The target is a DUF4376 domain-containing protein from Comamonas.

Target sequence: MSTIDWTQRKAAPTASERLQVERDRLHRLVNEQYAKRMSAVALPYPQYERESWPIQLQEAQALAADPEAATPWIDACATQRGLECSELAQRILTKDSAYRFISGQLTGARQAHEDAIEALQDLEALRSYDETQGWPQA

Starting minibinder: SKEQIKKLLPALKKQLEIAQKRGEKPEKIEKLKEQVRKLQEEEGSDNIQAVFKIVVGIFQSDLKN

Backbone model:
Amino acid sequence: MSTIDWTQRKAAPTASERLQVERDRLHRLVNEQYAKRMSAVALPYPQYERESWPIQLQEAQALAADPEAATPWIDACATQRGLECSELAQRILTKDSAYRFISGQLTGARQAHEDAIEALQDLEALRSYDETQGWPQA
Amino acid sequence: SKEQIKKLLPALKKQLEIAQKRGEKPEKIEKLKEQVRKLQEEEGSDNIQAVFKIVVGIFQSDLKN
């Protein structure tokens, strides 16, 4: 005589609920792919340096617009590195332009996966969906 | 992809110009020249994967400088 599992007495999942379980799984996997790829790009940089990037960019942009702009972060960093402030500012601007492209491409790939997953209404299509494809690779 | 790298290429060229004027080490100048050449070669290309690889290289090498 089989034992009834009282935790299984609730109604069986609907077709819509089964689809959503698979979509939730895929969204987690897509987010994992995104986090891994973004991290690999930023991995060479220490956390505190990454946290200063908004300050670096603001000062580099200000210096590009006004050669007399106050740039205390750039001044201190350039002094320690033996660089001219204008040279460091240009390196910061180049880095920002590269990051915008990289982040846009990876975010776009993530969101394209999210869109495709939400559009699928076939359970087998969701279960066979390959979230590792369609990413630009370094 | 021409539009996607439209701002990066001039910025990288300006960085190369500054490095040349200041007499940076020859190996750094040659690396910058190669990065400019690679990015120019892909200007107008549909090969997003090739562009992405080049741009990640630019991003990571400039910050290790």

All structures and binding effects described here are computed, not measured.

## Step 1: E24K+K64R

Binder Glu24, in a loop, forms a salt bridge with target Arg91 but lies near the like-charged Glu87. Binder Lys64, in helix 3, grazes target Tyr45. The model predicts improved binding for E24K+K64R, so this becomes the template.

Lys24 pairs with target Glu87 and now has Arg91 as its like-charged neighbour, while Arg64 makes no lasting contact. Glu87 may be the better partner for this loop, though the two mutations are not tested separately.

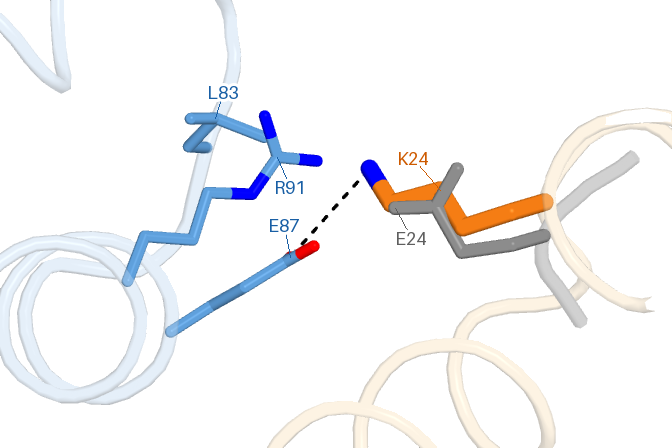
E24K beside target Leu83, Glu87 and Arg91, with the old side chain gray, the new one orange and target residues blue. These views use one predicted model apiece and draw its polar contacts as dashes; only those that persist from model to model count as bonds in the text.

## Step 2: A11E+L12D+V55T+S61A

In binder helix 1, Ala11 rests against target Thr94 and Leu12 skims it. In helix 3, Val55 covers target Ala98, Phe101 and Ile102, while binder Ser61 has no regular partner. Introduced together, these mutations are predicted to impair binding severely.

The variant cannot be placed reliably on the target. Two new acids near the interface and a hydroxyl on a hydrophobic patch are plausibly costly to strip of water.

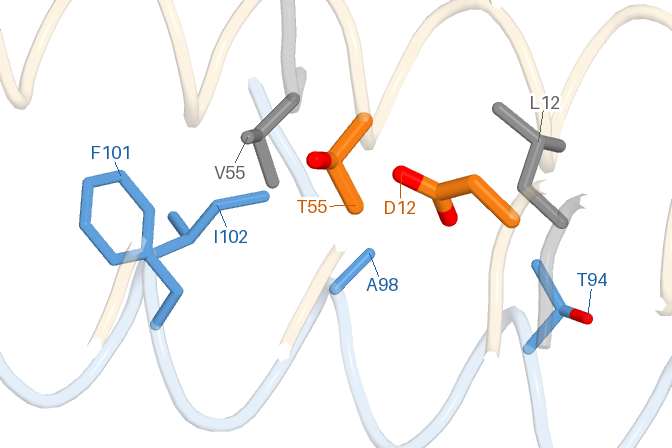
V55T and L12D, overlaid on the earlier pose, with target Thr94, Ala98, Phe101 and Ile102.

## Step 3: Q49S+K53M+I58K+Q60I

All four sites are in binder helix 3. Gln49 and Gln60 hydrogen-bond to the target backbone, Lys53 meets target Ala138, and Ile58 brushes target Thr94 and Ala98. For this variant, binding probably deteriorates sharply.

No dependable binding mode emerges. Replacing both glutamines and putting a charge near target Ala98 could each contribute.

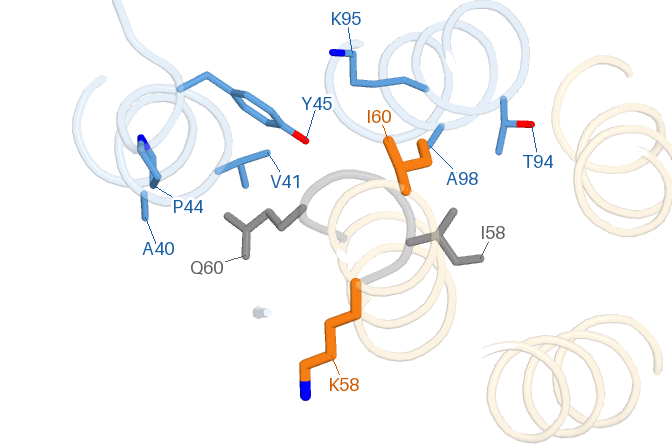
Q60I and I58K, overlaid on the earlier pose, with target Ala40, Val41, Thr94 and Ala98.

## Step 4: K24E+K31E+E43Q+D62Q

Binder Lys24 pairs with target Glu87, and Asp62 in helix 3 bridges to target Arg91 and Lys95. Binder Lys31 and Glu43 make no consistent contacts. The resulting complex is likely looser than with the template.

Glu24 returns to target Arg91, with Glu87 again close by. Gln62 touches target Thr94 and Lys95 but cannot form salt bridges, so poorer charge matching is a reasonable explanation.

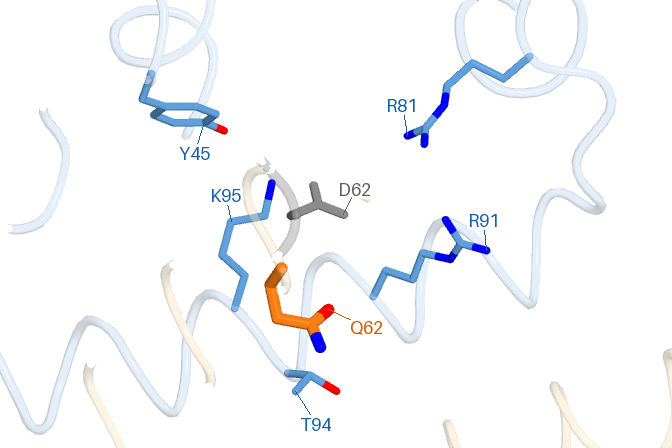
D62Q with target Tyr45, Arg81, Arg91, Thr94 and Lys95.

## Step 5: K24M+I48R+L63E+N65L

Binder Lys24 holds target Glu87, and Ile48 in helix 3 grazes target Gln105. Near the binder's C-terminus, Leu63 lies on target Pro44 and Tyr45, and the Asn65 backbone bonds to target Arg81. Following these mutations, the complex is predicted to be less stable.

Met24 loses the salt bridge, Glu63 keeps only target Pro44, and Arg48 and Leu65 make little or no contact. The lost ion pair and thinner hydrophobic packing probably both matter.

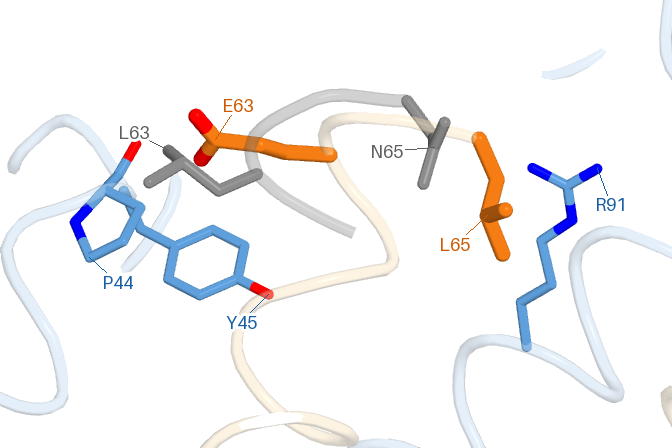
L63E and N65L with target Pro44, Tyr45 and Arg91.

## Step 6: L8Y+Q15E

In binder helix 1, Leu8 sits on target Ser97 and Ala98, while Gln15 touches target Arg91 and hydrogen-bonds to Thr94. The model reports greatly impaired binding for L8Y+Q15E.

Tyr8 reaches target Phe101 instead of Ala98, Glu15 loses the hydrogen bond, and binder Ala11 loses its backbone bonds to target Gln90 and Thr94. This suggests that helix 1 has been pushed out of its seat.

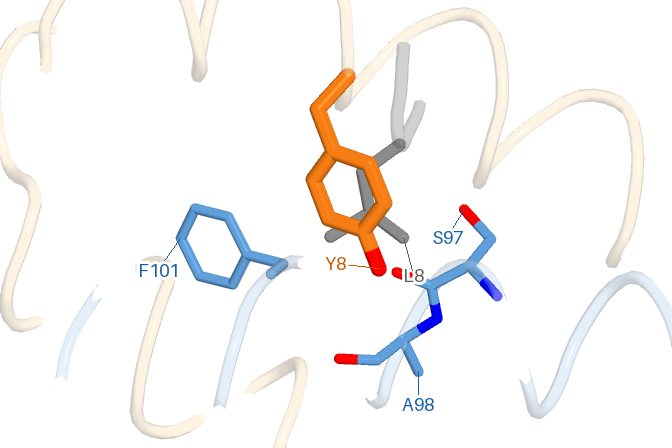
L8Y with target Ser97, Ala98 and Phe101, the old binder overlaid on the new pose.

## Step 7: A11S+V51M+F52L+F59Y

Binder Ala11 faces target Thr94, and Val51 faces target Phe101. In helix 3, Phe52 spans target Phe101, Ile102, Gln105, Leu106 and the C-terminal tail. Binder Phe59 fills a pocket of target Val41, Tyr45, Trp53, Lys95, Ala98, Tyr99 and Ile102. In this binder, the combination is expected to weaken binding greatly.

Ser11 adds hydrogen bonds and Met51 keeps its partner, but Leu52 misses target Gln105 and Leu106, and Tyr59 misses target Trp53 and Ala98. The added bonds apparently cannot offset the lost packing.

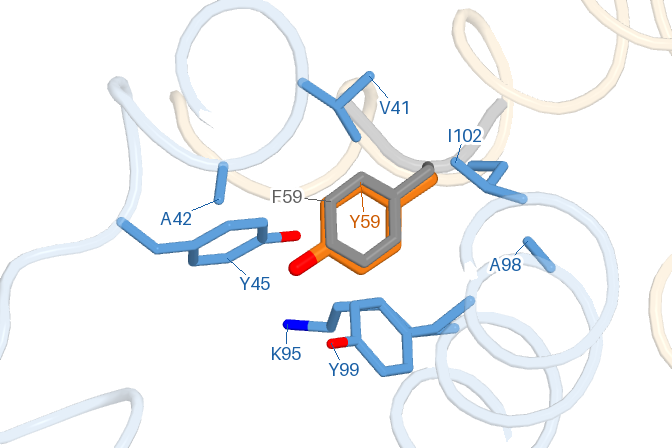
F59Y among target Val41, Tyr45, Lys95, Tyr99 and Ile102.

## Step 8: K7Q+L8V+L12Y+R22V

Along binder helix 1, Lys7 skims target Ser97, Leu8 covers target Ser97 and Ala98, Leu12 brushes target Thr94, and Arg22 pairs with target Glu84. Binding probably deteriorates for this variant.

Gln7 stays peripheral and Tyr12 settles against target Thr94, but Val8 no longer reaches target Ala98 and Val22 gives up the salt bridge. Those losses may outweigh the new contact.

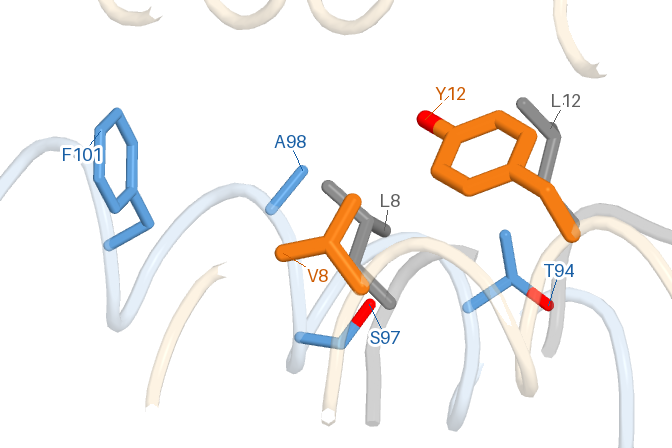
L8V and L12Y with target Thr94, Ser97, Ala98 and Phe101.

## Step 9: K7A+F59Y

Binder Lys7 only grazes target Ser97, whereas Phe59 occupies the hydrophobic pocket. The complex bearing K7A+F59Y is likely looser than the template's.

Ala7 is just as peripheral. Tyr59 picks up target Ala42 but loses Trp53 and the backbone bond to Tyr45. The tyrosine is the stronger suspect, since its hydroxyl needs room and a polar partner, but it is not tested alone.

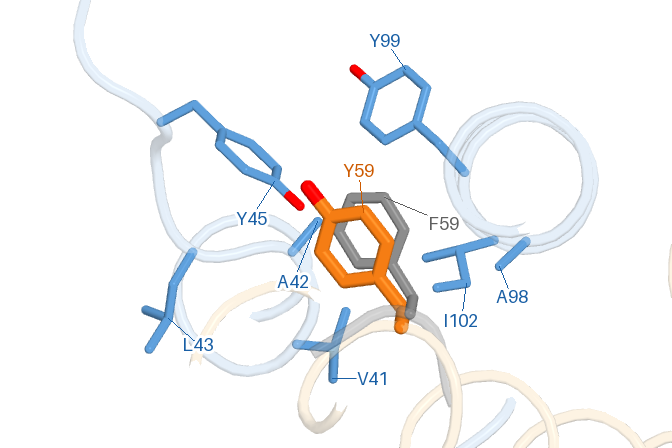
F59Y with target Val41, Ala42, Leu43, Tyr45 and Tyr99.

## Step 10: Q15T+R22A+E42V+Q60L

Binder Gln15 hydrogen-bonds to target Thr94, Arg22 pairs with target Glu84, and Gln60 bonds to the backbone of target Ala40 and Val41. Glu42, in binder helix 2, has no steady partner. Following these mutations, the complex is computed to be more stable. All four join E24K+K64R in the new template.

Thr15 keeps the bond to target Thr94, Leu60 lies on target Pro44, and Ala22 and Val42 make little or no contact. Binder Leu12 and Asp62 gain packing against target Thr94 and Lys95 respectively, and Lys24 is no longer close to target Arg91. Snugger packing and less repulsion may outweigh the lost polar bonds, but no single mutation can be credited.

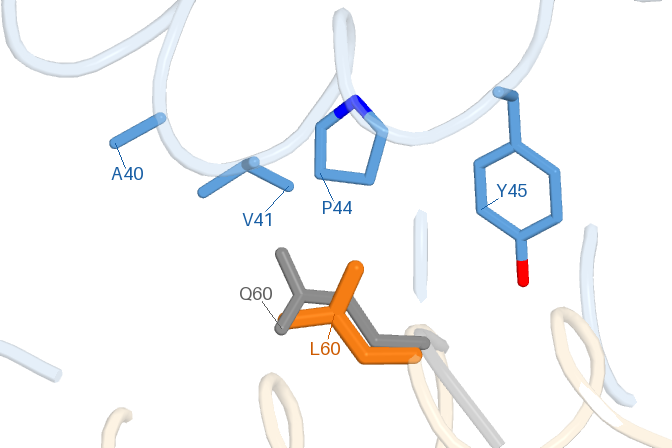
Q60L with target Ala40, Val41, Pro44 and Tyr45.

## Step 11: I18E+F59Y

Ile18, in binder helix 1, leans on target Glu87 and Gln90, and binder Phe59 sits in its pocket. For I18E+F59Y, the model gives much poorer binding than for the new template.

Glu18 hydrogen-bonds to target Ser86 but places an acid beside Glu87. Tyr59 bonds to the backbone of target Val41 while again losing Trp53. Both new bonds seem to come at too high a price.

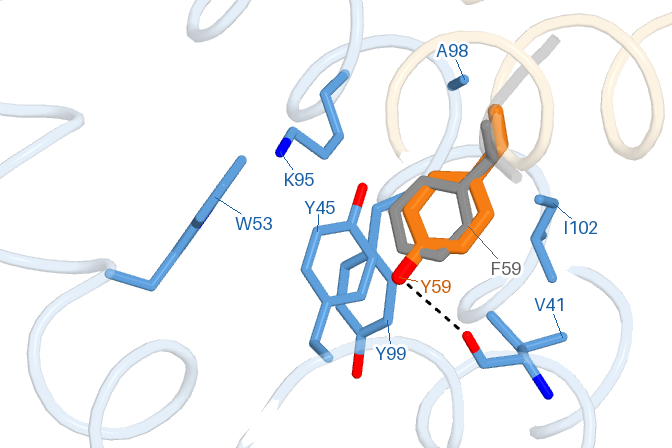
F59Y with target Val41, Tyr45, Trp53 and Ile102.

## Step 12: L12H+Q49G+V51F+F59Q

Binder Leu12 contacts target Thr94, Gln49 holds target Pro136 and Gln137, Val51 meets target Phe101, and Phe59 fills the pocket. When introduced into the template, these mutations are predicted to impair binding drastically.

The modelled complex is too uncertain to give contacts. Glutamine is probably a poor substitute for a buried aromatic ring, and glycine may also destabilize helix 3.

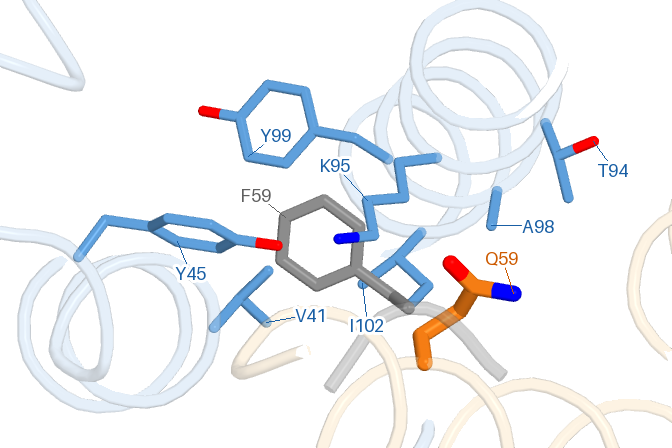
F59Q with target Val41, Tyr45, Tyr99 and Ile102.

## Step 13: A11Y+D62Y

Binder Ala11 lies close enough to target Gln90 and Thr94 for its backbone to bond to both, and Asp62 bridges to target Arg91 and Lys95. For the A11Y+D62Y variant, binding probably falls off steeply.

Tyr11 finds no lasting contact, Tyr62 merely brushes target Arg91, and binder Lys24 loses its salt bridge too. A bulky ring at such a close approach, together with the missing acid, plausibly shifts the whole binder.

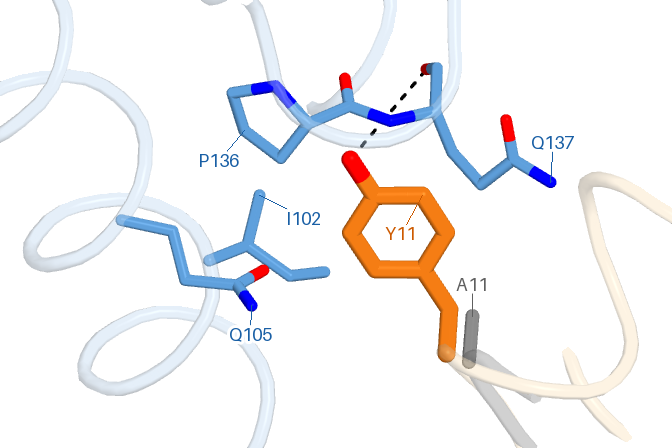
A11Y with target Ile102, Gln105, Pro136 and Gln137, the old binder overlaid on the new pose.

## Step 14: I5V+L60N

Ile5, early in binder helix 1, touches target Phe101, and Leu60 rests on target Pro44. The complex with I5V+L60N is likely less tight than with the template.

Val5 keeps its contact, but Asn60 only skims the surface, and binder Leu63 and Asn65 lose backbone bonds to target Tyr45 and Arg81 respectively. Leucine at 60 may help seat the end of helix 3.

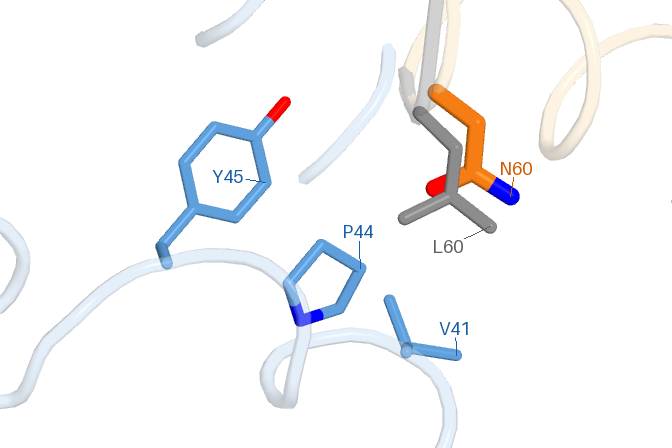
L60N with target Val41, Pro44 and Tyr45.

## Step 15: A22G+F52L+V55L+F59H

Binder Ala22 grazes target Glu87, while Phe52, Val55 and Phe59 form a hydrophobic stripe on helix 3 that meets target Ile102. After these mutations, the complex is predicted to be far less stable.

No trustworthy arrangement results. Reshaping so much of the stripe, with a polar histidine at the pocket position, probably spoils the fit.

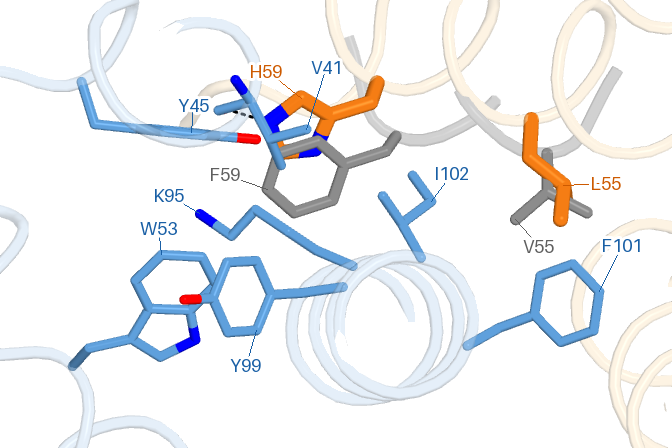
F59H and V55L with target Tyr45, Trp53, Phe101 and Ile102.

## Step 16: A11M+F59Y

Binder Ala11 sits against target Thr94, and the contacts of Phe59 include target Trp53 and Ala98. The model output for A11M+F59Y is impaired binding.

Met11 keeps the backbone bonds and adds target Leu93 and Ser97, but binder Gln4, Leu8 and Leu12 each lose an interaction, hinting that helix 1 moves to make room. Tyr59 retains target Trp53 this time and loses Ala98, so Trp53 alone cannot explain the tyrosine results.

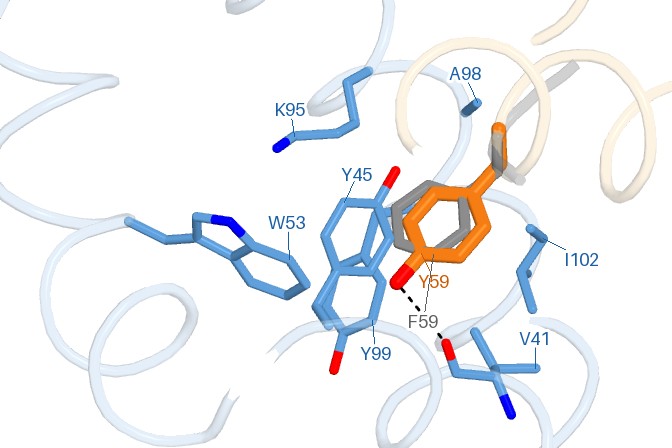
F59Y with target Val41, Trp53, Ala98 and Tyr99.

## Step 17: Q4N+F52L+F59M+N65D

Gln4 in binder helix 1 hydrogen-bonds to target Gln105, the two binder phenylalanines make broad contacts, and the Asn65 backbone bonds to target Arg81 and Arg91. Put into this binder, the set is expected to impair binding heavily.

Asn4 and Asp65 lose those bonds. Leu52 covers less of the target, and Met59 misses target Ala98 and no longer packs against Tyr45. The aliphatic replacements seem unable to fill the space of the rings.

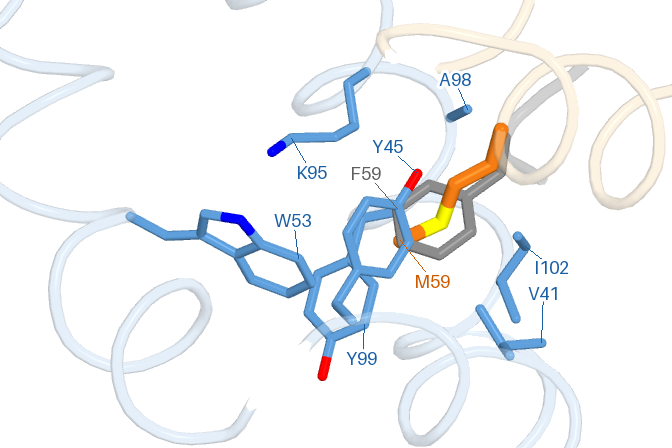
F59M with target Val41, Tyr45, Trp53 and Ala98.

## Step 18: T15L+F59W

Binder Thr15 hydrogen-bonds to target Thr94, and Phe59 fills the pocket with its backbone bonded to target Tyr45. For T15L+F59W, binding probably worsens greatly.

Leu15 trades its hydrogen bond for contact with target Gln90 and Arg91. Trp59 touches the same pocket residues but bonds to target Val41 instead of Tyr45, and neighbouring binder Val56 and Leu60 lose contacts. The larger ring may prop helix 3 away from the surface.

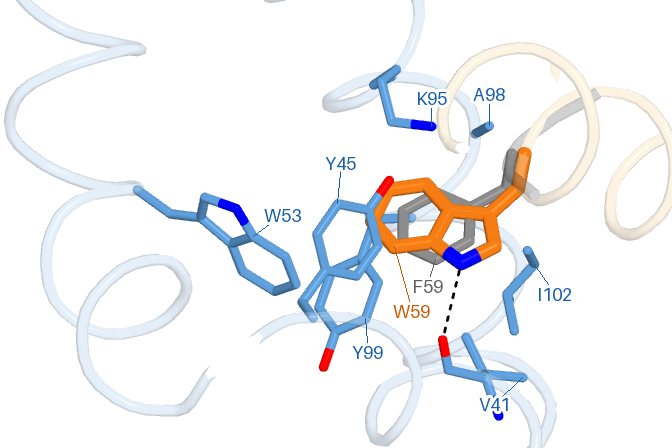
F59W with target Val41, Tyr45, Trp53 and Tyr99.

## Step 19: L8S+V51W

Binder Leu8 covers target Ser97 and Ala98, and Val51 meets target Phe101. Following L8S+V51W, the modelled complex is much less stable.

The binder's position becomes uncertain. Serine may leave a gap where leucine sat, while tryptophan may crowd target Phe101.

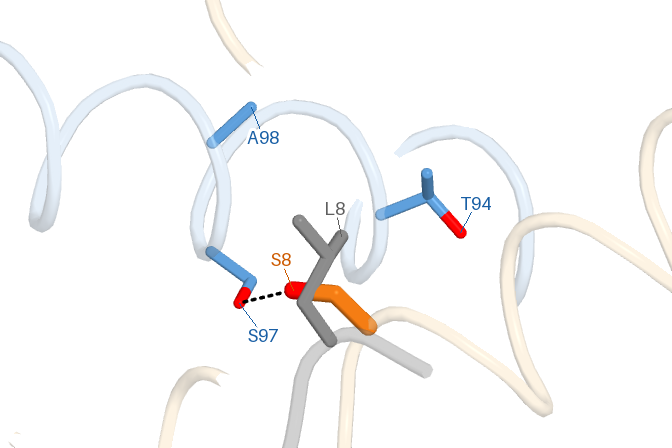
L8S with target Thr94, Ser97 and Ala98.

## The final design and what the predictions favor

The best design is the step 10 template, carrying Q15T+R22A+E24K+E42V+Q60L+K64R. It is predicted to bind far better than the starting design, and its interface is modelled with confidence.

Final sequence: SKEQIKKLLPALKKTLEIAQKAGKKPEKIEKLKEQVRKLQEVEGSDNIQAVFKIVVGIFLSDLRN

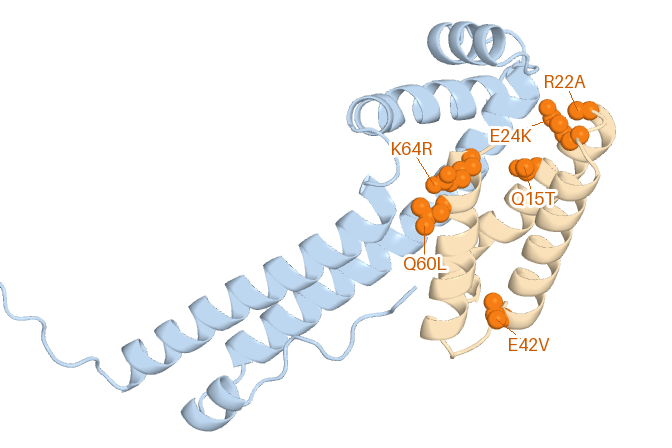
The final complex, with the target pale blue, the binder pale orange and side chains that differ from the start as orange spheres.

Every step combines mutations, so preferences at single positions are inferences. The predictions favor a hydrophobic face on binder helix 3, with Phe59 in the pocket around target Tyr45, Trp53 and Tyr99, and Phe52 between target Ile102 and the C-terminal tail. Valines at 51, 55 and 56 fill in around them, and leucines at 60 and 63 cover target Pro44. No variant replacing either phenylalanine is predicted to match its template.

On binder helix 1, they favor leucine at 8, a small alanine at 11, nonpolar residues at 12 and 18, and a side chain at 15 that hydrogen-bonds to target Thr94. The favored charges are binder Lys24 for target Glu87, and binder Asp62 for target Arg91 and Lys95. The predictions argue against polar or charged groups on the hydrophobic face, extra bulk where helix 1 lies close to the target, and removal of those two matched charges.